The target was a cytidine deaminase from the Patescibacteria group, a type of enzyme that converts cytidine to uridine. Its site comprised strands and nearby loops and helices, and the binder was a 77-residue minibinder.

Target sequence: MGQERLLKLLSAAVDVRQNAYAPYSNYKVGAAILTEKGKIYTGANNEFATYSETGHAEGNAIAKAISEGEAQDKRTFIKAIAVVHEGAAASGPCGRCRQCIAEHADNALIVVATPKSEITMVTSLVSLFPYAFTPRDLGIK

Starting binder sequence: SKMIFILQISPNERLIFEATDKEVYVLSENKKGGKYTEKKISHEEAYKILRSAYKTVKSEVDKDNIRIFKDFLEESQ

Predicted starting complex, target first:
Amino acid sequence: MGQERLLKLLSAAVDVRQNAYAPYSNYKVGAAILTEKGKIYTGANNEFATYSETGHAEGNAIAKAISEGEAQDKRTFIKAIAVVHEGAAASGPCGRCRQCIAEHADNALIVVATPKSEITMVTSLVSLFPYAFTPRDLGIK
Amino acid sequence: SKMIFILQISPNERLIFEATDKEVYVLSENKKGGKYTEKKISHEEAYKILRSAYKTVKSEVDKDNIRIFKDFLEESQ
Repeated sequence: MGQERLLKLLSAAVDVRQNAYAPYSNYKVGAAILTEKGKIYTGANNEFATYSETGHAEGNAIAKAISEGEAQDKRTFIKAIAVVHEGAAASGPCGRCRQCIAEHADNALIVVATPKSEITMVTSLVSLFPYAFTPRDLGIK
Repeated sequence: SKMIFILQISPNERLIFEATDKEVYVLSENKKGGKYTEKKISHEEAYKILRSAYKTVKSEVDKDNIRIFKDFLEESQ
């Protein structure tokens, strides 16, 4: 993936973060996924008074892509994901979100950045989650 | 500023780099969890490790990640 595409992905995650609904924590997260077809889909977190109902930015970006039909041709449509928040540098996608990404990627680039587009973590799905249980473990391509 | 780079270099081992404008640290973590060697390294040592890792990794994602981290190290000098 070229530097121009990476910057576009980061910018999309920075922009969507501004739309986060986080009145209880004030912790706003934006996410952007790049698909194998070259499309970008975004999501921001959405909180509820009951924390168990909270939507994560990563999951919301994936849900948007699915609603736009991206899973119809190929289950593994995620090429890269950017996550933007103000948290500590070591705050990558949570375990649930890693599993959600692994549903739609054999591997993916993962970048975490600040709202000023300063990269704080670079990794891959496989490097972050090397022993994931995936659809391939059930025989699904 | 600080950047973390995490790279699985074999089925049983991953490298975790932590870099600031002034210092680079590398940590090796294996599958049994918790056995590791943390070491402060020079930029030249980091480039040597990254060059070797670039030859070893098979996915283009991992190669792209190595380039991104290398660019960060060059910009921080």

Initially, the binder's first strand paired with target T120 and V122 through backbone hydrogen bonds, while its second helix lay against target L109, V122 and their neighbors. All structures and binding changes here were computed by a model, not measured.

In the first mutant, the F5I, K31I and D64N edits were predicted to severely compromise affinity. Binder F5 had packed on target V122, K31 had rested on target Y131, and D64 had hydrogen-bonded to the backbone of target M1. The model could not place this mutant reliably, so no single edit could be blamed.

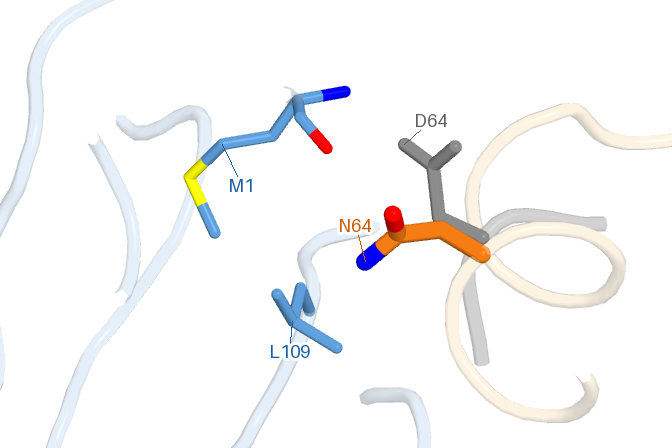
D64N near target M1 and L109, with the old side chain gray, the new one orange and target residues blue. Each close-up shows one of several predicted models, with close polar atoms joined by dashes; the text follows the consensus of the predictions, so the two can differ.

F5L alone appeared to have little effect on predicted binding. Leucine packed on target V122 as phenylalanine had, suggesting that this first-strand position did not need an aromatic ring. The starting design remained the best so far.

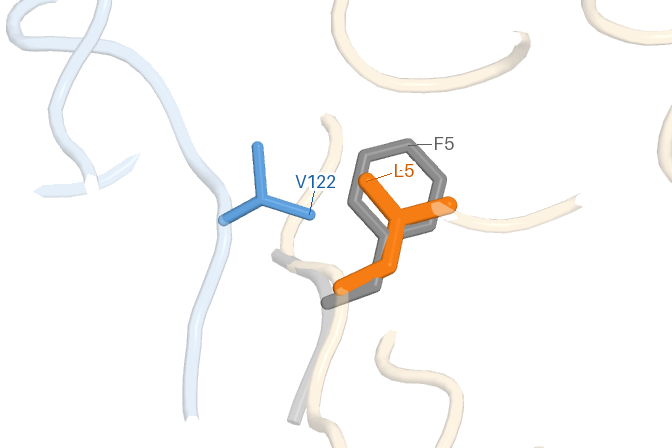
F5L beside target V122.

Following I4T, P11N and D64E, the binder was expected to bind about as strongly as before. Threonine kept the strand pairing, which uses backbone atoms, and still packed on target A90 and M121. Binder loop position 11 lost its hydrogen bond to target Y131, while E64 traded the bond to target M1 for packing on L109. Neither bond seemed indispensable, and the edits were not kept.

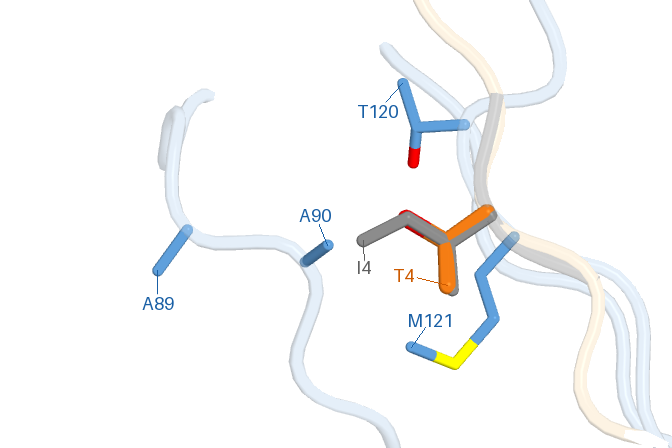
I4T with target A89, A90, T120 and M121.

For N12I, the computed call was that binding stayed roughly flat. This binder loop residue had only grazed target Y131, and isoleucine found no lasting partner, so the extra hydrophobic surface apparently had nothing to bury against. It was left out.

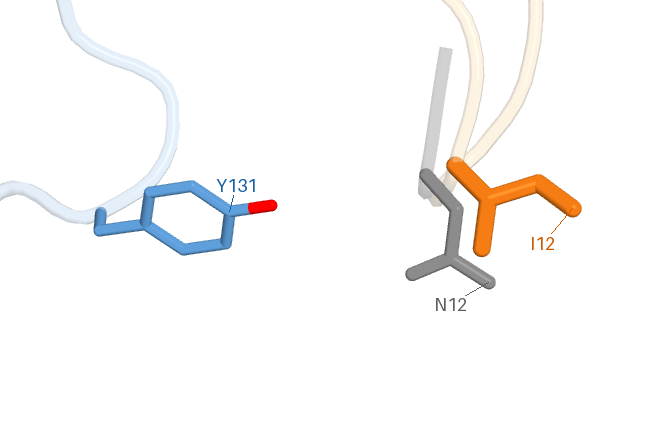
N12I near target Y131.

Our model estimated that Q8Y diminished binding, and it was discarded. Tyrosine still packed on target S127 and P130, but the hydrogen bond from the binder's backbone to S127 disappeared, as did binder I6's packing there. The bulky ring may have nudged this end of the first strand out of place.

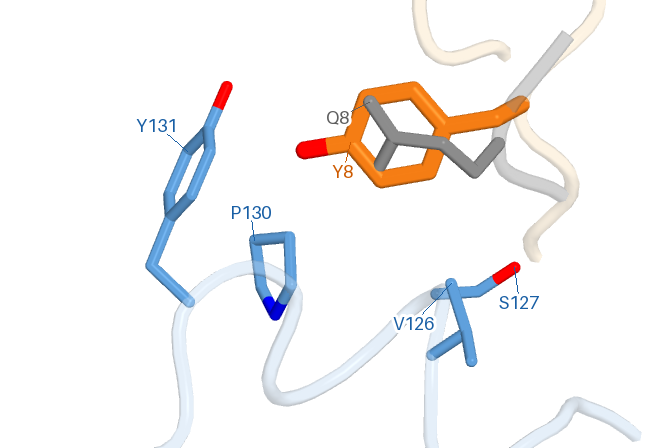
Q8Y with target V126, S127, P130 and Y131.

The Q8R edit was predicted to spare affinity. Arginine preserved both the packing on target S127 and P130 and the backbone hydrogen bond. A flexible polar chain seemed to fit where a rigid ring had not, but it offered no advantage and was not adopted.

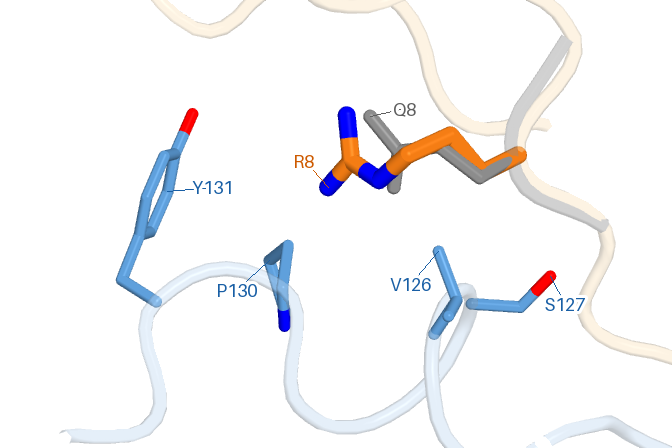
Q8R with target V126, S127, P130 and Y131.

Together, K2Y, M3L and D64P appeared to impair modelled binding greatly and were dropped. On the binder's first strand, Y2 reached target A89, and L3 extended its packing from target I119 to T120 and M121. In the second helix, however, P64 lost the bond to target M1, and binder N65 and I68 shed contacts. Proline lacks a backbone amide hydrogen and may have distorted the helix, though it was not tested alone.

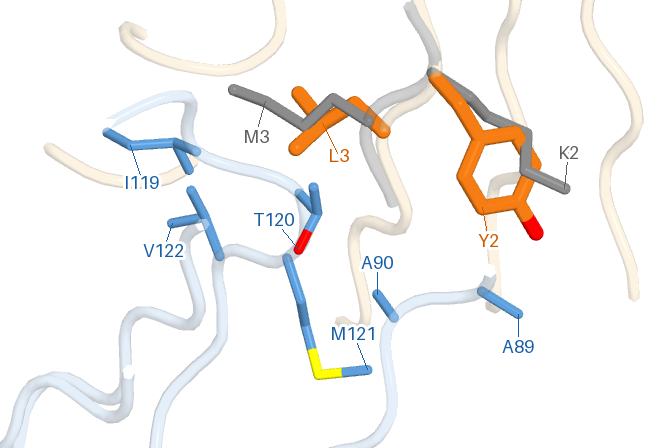
M3L and K2Y with target A89, A90 and I119 through V122.

Following T20A, the binder was predicted to bind more strongly, making this mutant the best design so far. Neither residue at this second-strand position made steady contact with the target. Elsewhere, binder D64 and I68 gained packing on target M1 and L109, respectively, while I4, K31 and N65 each lost a contact. These shifts did not clearly explain the gain, which may have been indirect.

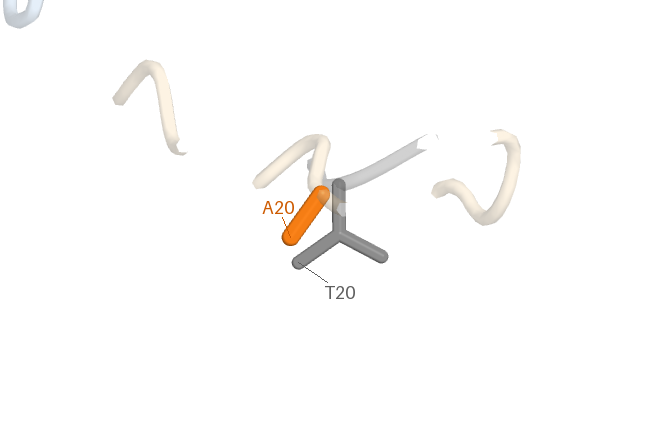
T20A, with no target residue close enough to draw.

For K2T, M3Y and I6S on that new background, the predicted call was that binding fell sharply. Binder K2 had skimmed target I119 and T120, M3 had packed on them, and I6 had packed on target M121 and S127 while sharing in the strand pairing. The mutant gave no dependable binding arrangement and was rejected. Serine would remove hydrophobic bulk from the middle of the strand, but either companion edit could also have mattered.

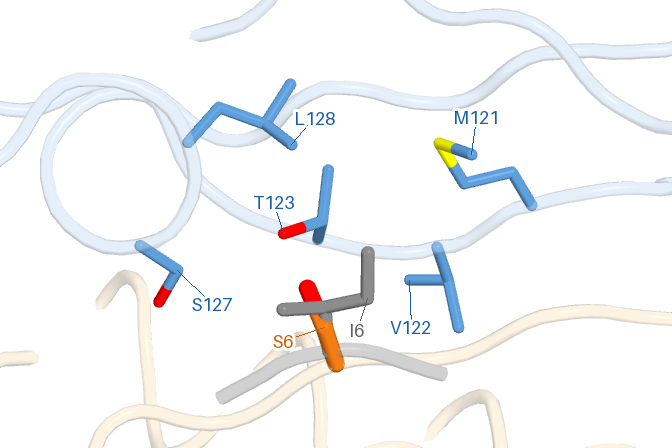
I6S overlaid on the earlier design's pose, with target M121, V122, T123, S127 and L128.

Our model estimated that M3Q greatly diminished binding, so methionine stayed. It had packed on target I119 and T120, whereas the more polar glutamine hardly reached them. In this background, that lost packing apparently outweighed a contact regained between binder I4 and target M121.

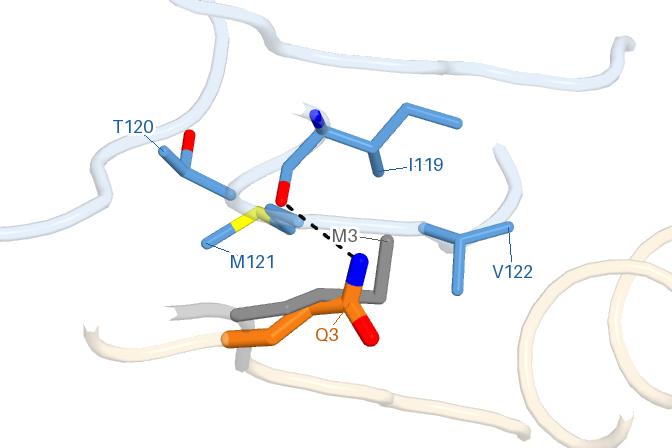
M3Q with target I119, T120, M121 and V122.

The F5V, D64F and N65Y edits were predicted to compromise affinity severely and were set aside. Binder F5 and N65 had both packed on target V122, with N65 also on T123, and D64 had bonded to target M1. Two adjacent rings might have crowded the helix face, but without a credible modelled complex the cause stayed uncertain.

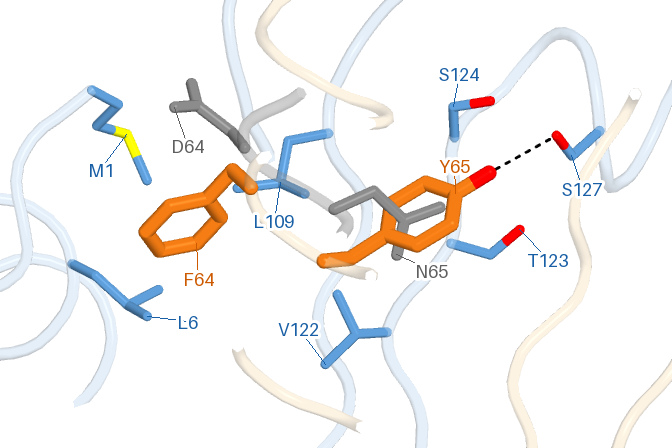
N65Y and D64F with target M1, L6, L109, V122, T123, S124 and S127.

Combining F5L, K31L and N65V appeared to improve predicted binding greatly, and all three joined T20A in the best design so far. Binder V65 packed on target S124 as well as V122 and T123, and binder S59 gained a hydrogen bond to target N107. L5 only brushed target V122, and position 31 had no steady contact before or after. A compact nonpolar valine plausibly seated the helix better. Still, although F5L had been neutral earlier, no mutant isolated N65V or K31L.

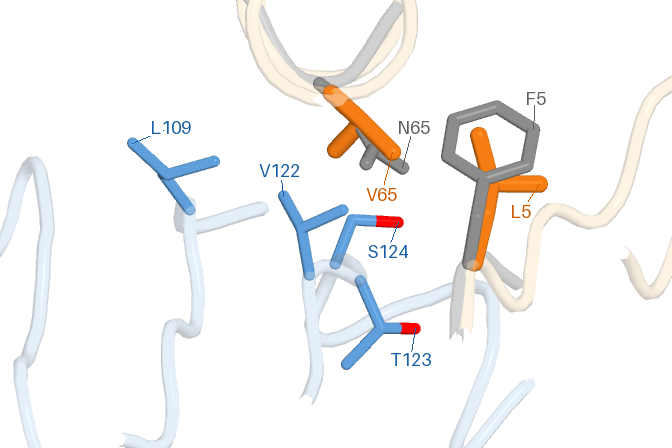
N65V and F5L with target L109, V122, T123 and S124.

Following I4L, R14K and D71H, the binder was expected to bind about as strongly as the best design so far, which stood. L4 kept the strand pairing and added packing on target M121. On the second strand, K14 lost arginine's hydrogen bond to the backbone of target S127, while H71 in the second helix just grazed target Q3. These changes were either minor or offset one another.

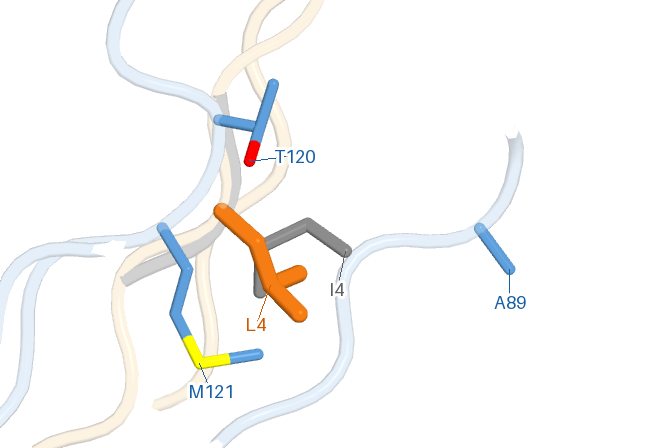
I4L with target A89, T120 and M121.

For V61L, the computed call was that binding went down, so valine was retained. Leucine covered the same target residues, N107, A108 and L109, but binder S59 and D62 lost their hydrogen bonds to N107, and D62 also lost its bond to target S124. The longer side chain may have displaced the second helix, a cost that new contacts from binder M3 and R67 apparently did not repay.

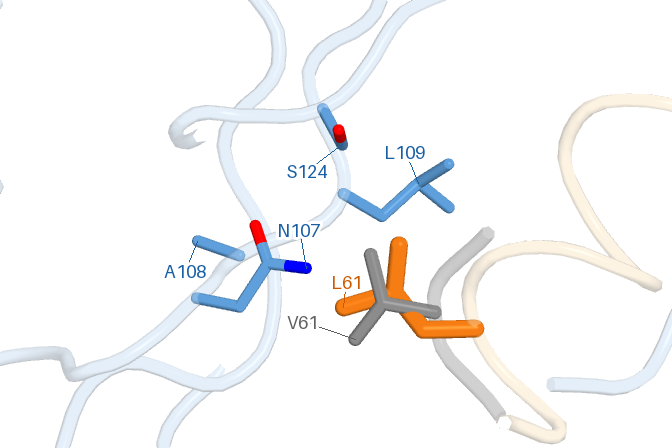
V61L with target N107, A108, L109 and S124.

Our model estimated that V65L diminished binding, and it too was discarded. Leucine added target L109 to valine's contacts, and binder L5 packed more fully on target V122, yet the same three hydrogen bonds vanished. Here again, extra bulk seemed to disturb the neighboring polar contacts.

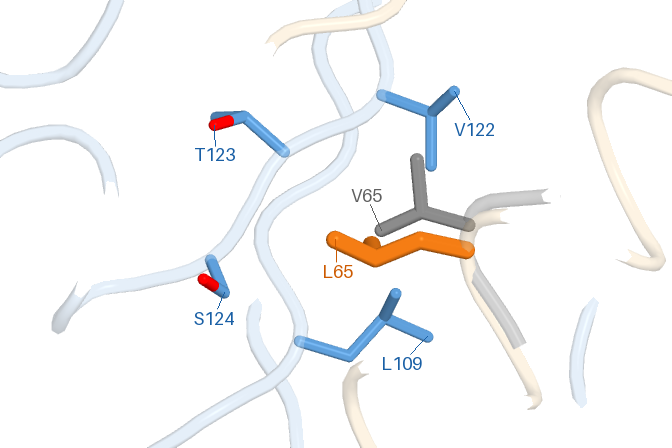
V65L with target L109, V122, T123 and S124.

The M3Q edit, now made on the best design so far, was predicted to spare affinity and was not kept. This time glutamine maintained methionine's packing on target I119 and T120 and hydrogen-bonded to the I119 backbone. The contrast with its earlier result suggested that glutamine's fit depended on how the rest of the binder sat.

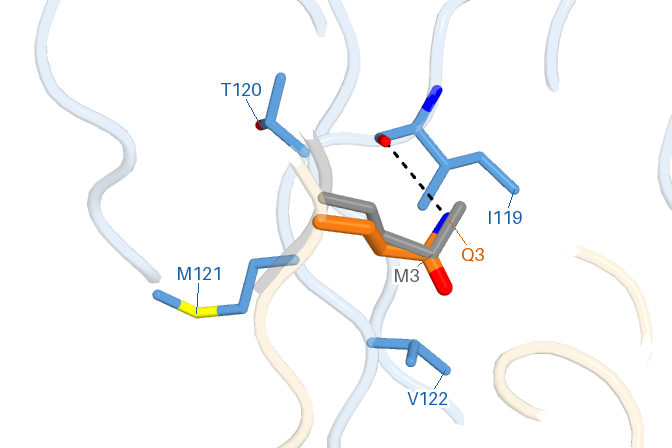
M3Q with target I119, T120, M121 and V122.

The best design overall carried F5L, T20A, K31L and N65V. It was predicted to bind far better than the starting design, with a confidently modelled interface.

Final binder sequence: SKMILILQISPNERLIFEAADKEVYVLSENLKGGKYTEKKISHEEAYKILRSAYKTVKSEVDKDVIRIFKDFLEESQ

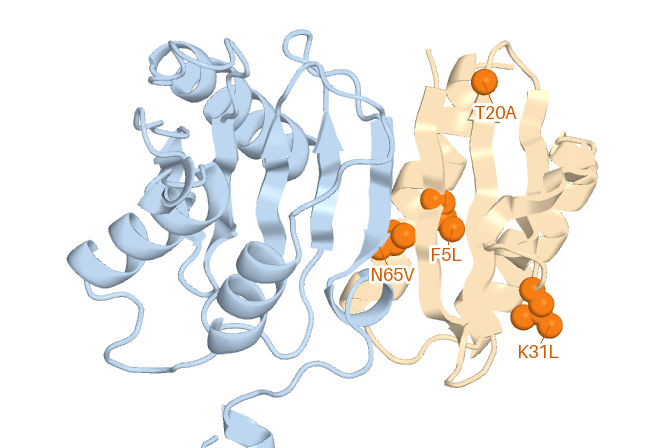
The final complex, with the target pale blue, the binder pale orange and side chains that differ from the start as orange spheres.

The predictions favored a binder strand paired with target T120 and V122 through the backbones of positions 4 and 6. Position 4 accepted isoleucine, leucine or threonine, while hydrophobic I6 covered target M121 and L128. Position 3 was best left as methionine, since glutamine was tolerated in only one background. Position 5 accepted phenylalanine or leucine, and position 8 suited a flexible glutamine or arginine near target S127.

On the second helix, the model favored compact valines at binder positions 61 and 65, with I68 and F69 covering target V122. Alongside them, polar S59 and D62 bonded to target N107, and D62 also to S124. Alanine at binder position 20 was favored despite lying outside the interface. The predictions argued against tyrosine at 8, leucine at 61 or 65 and, less certainly, serine at 6, proline at 64 or paired rings at 64 and 65. Added packing was not favored when it came at the cost of nearby hydrogen bonds.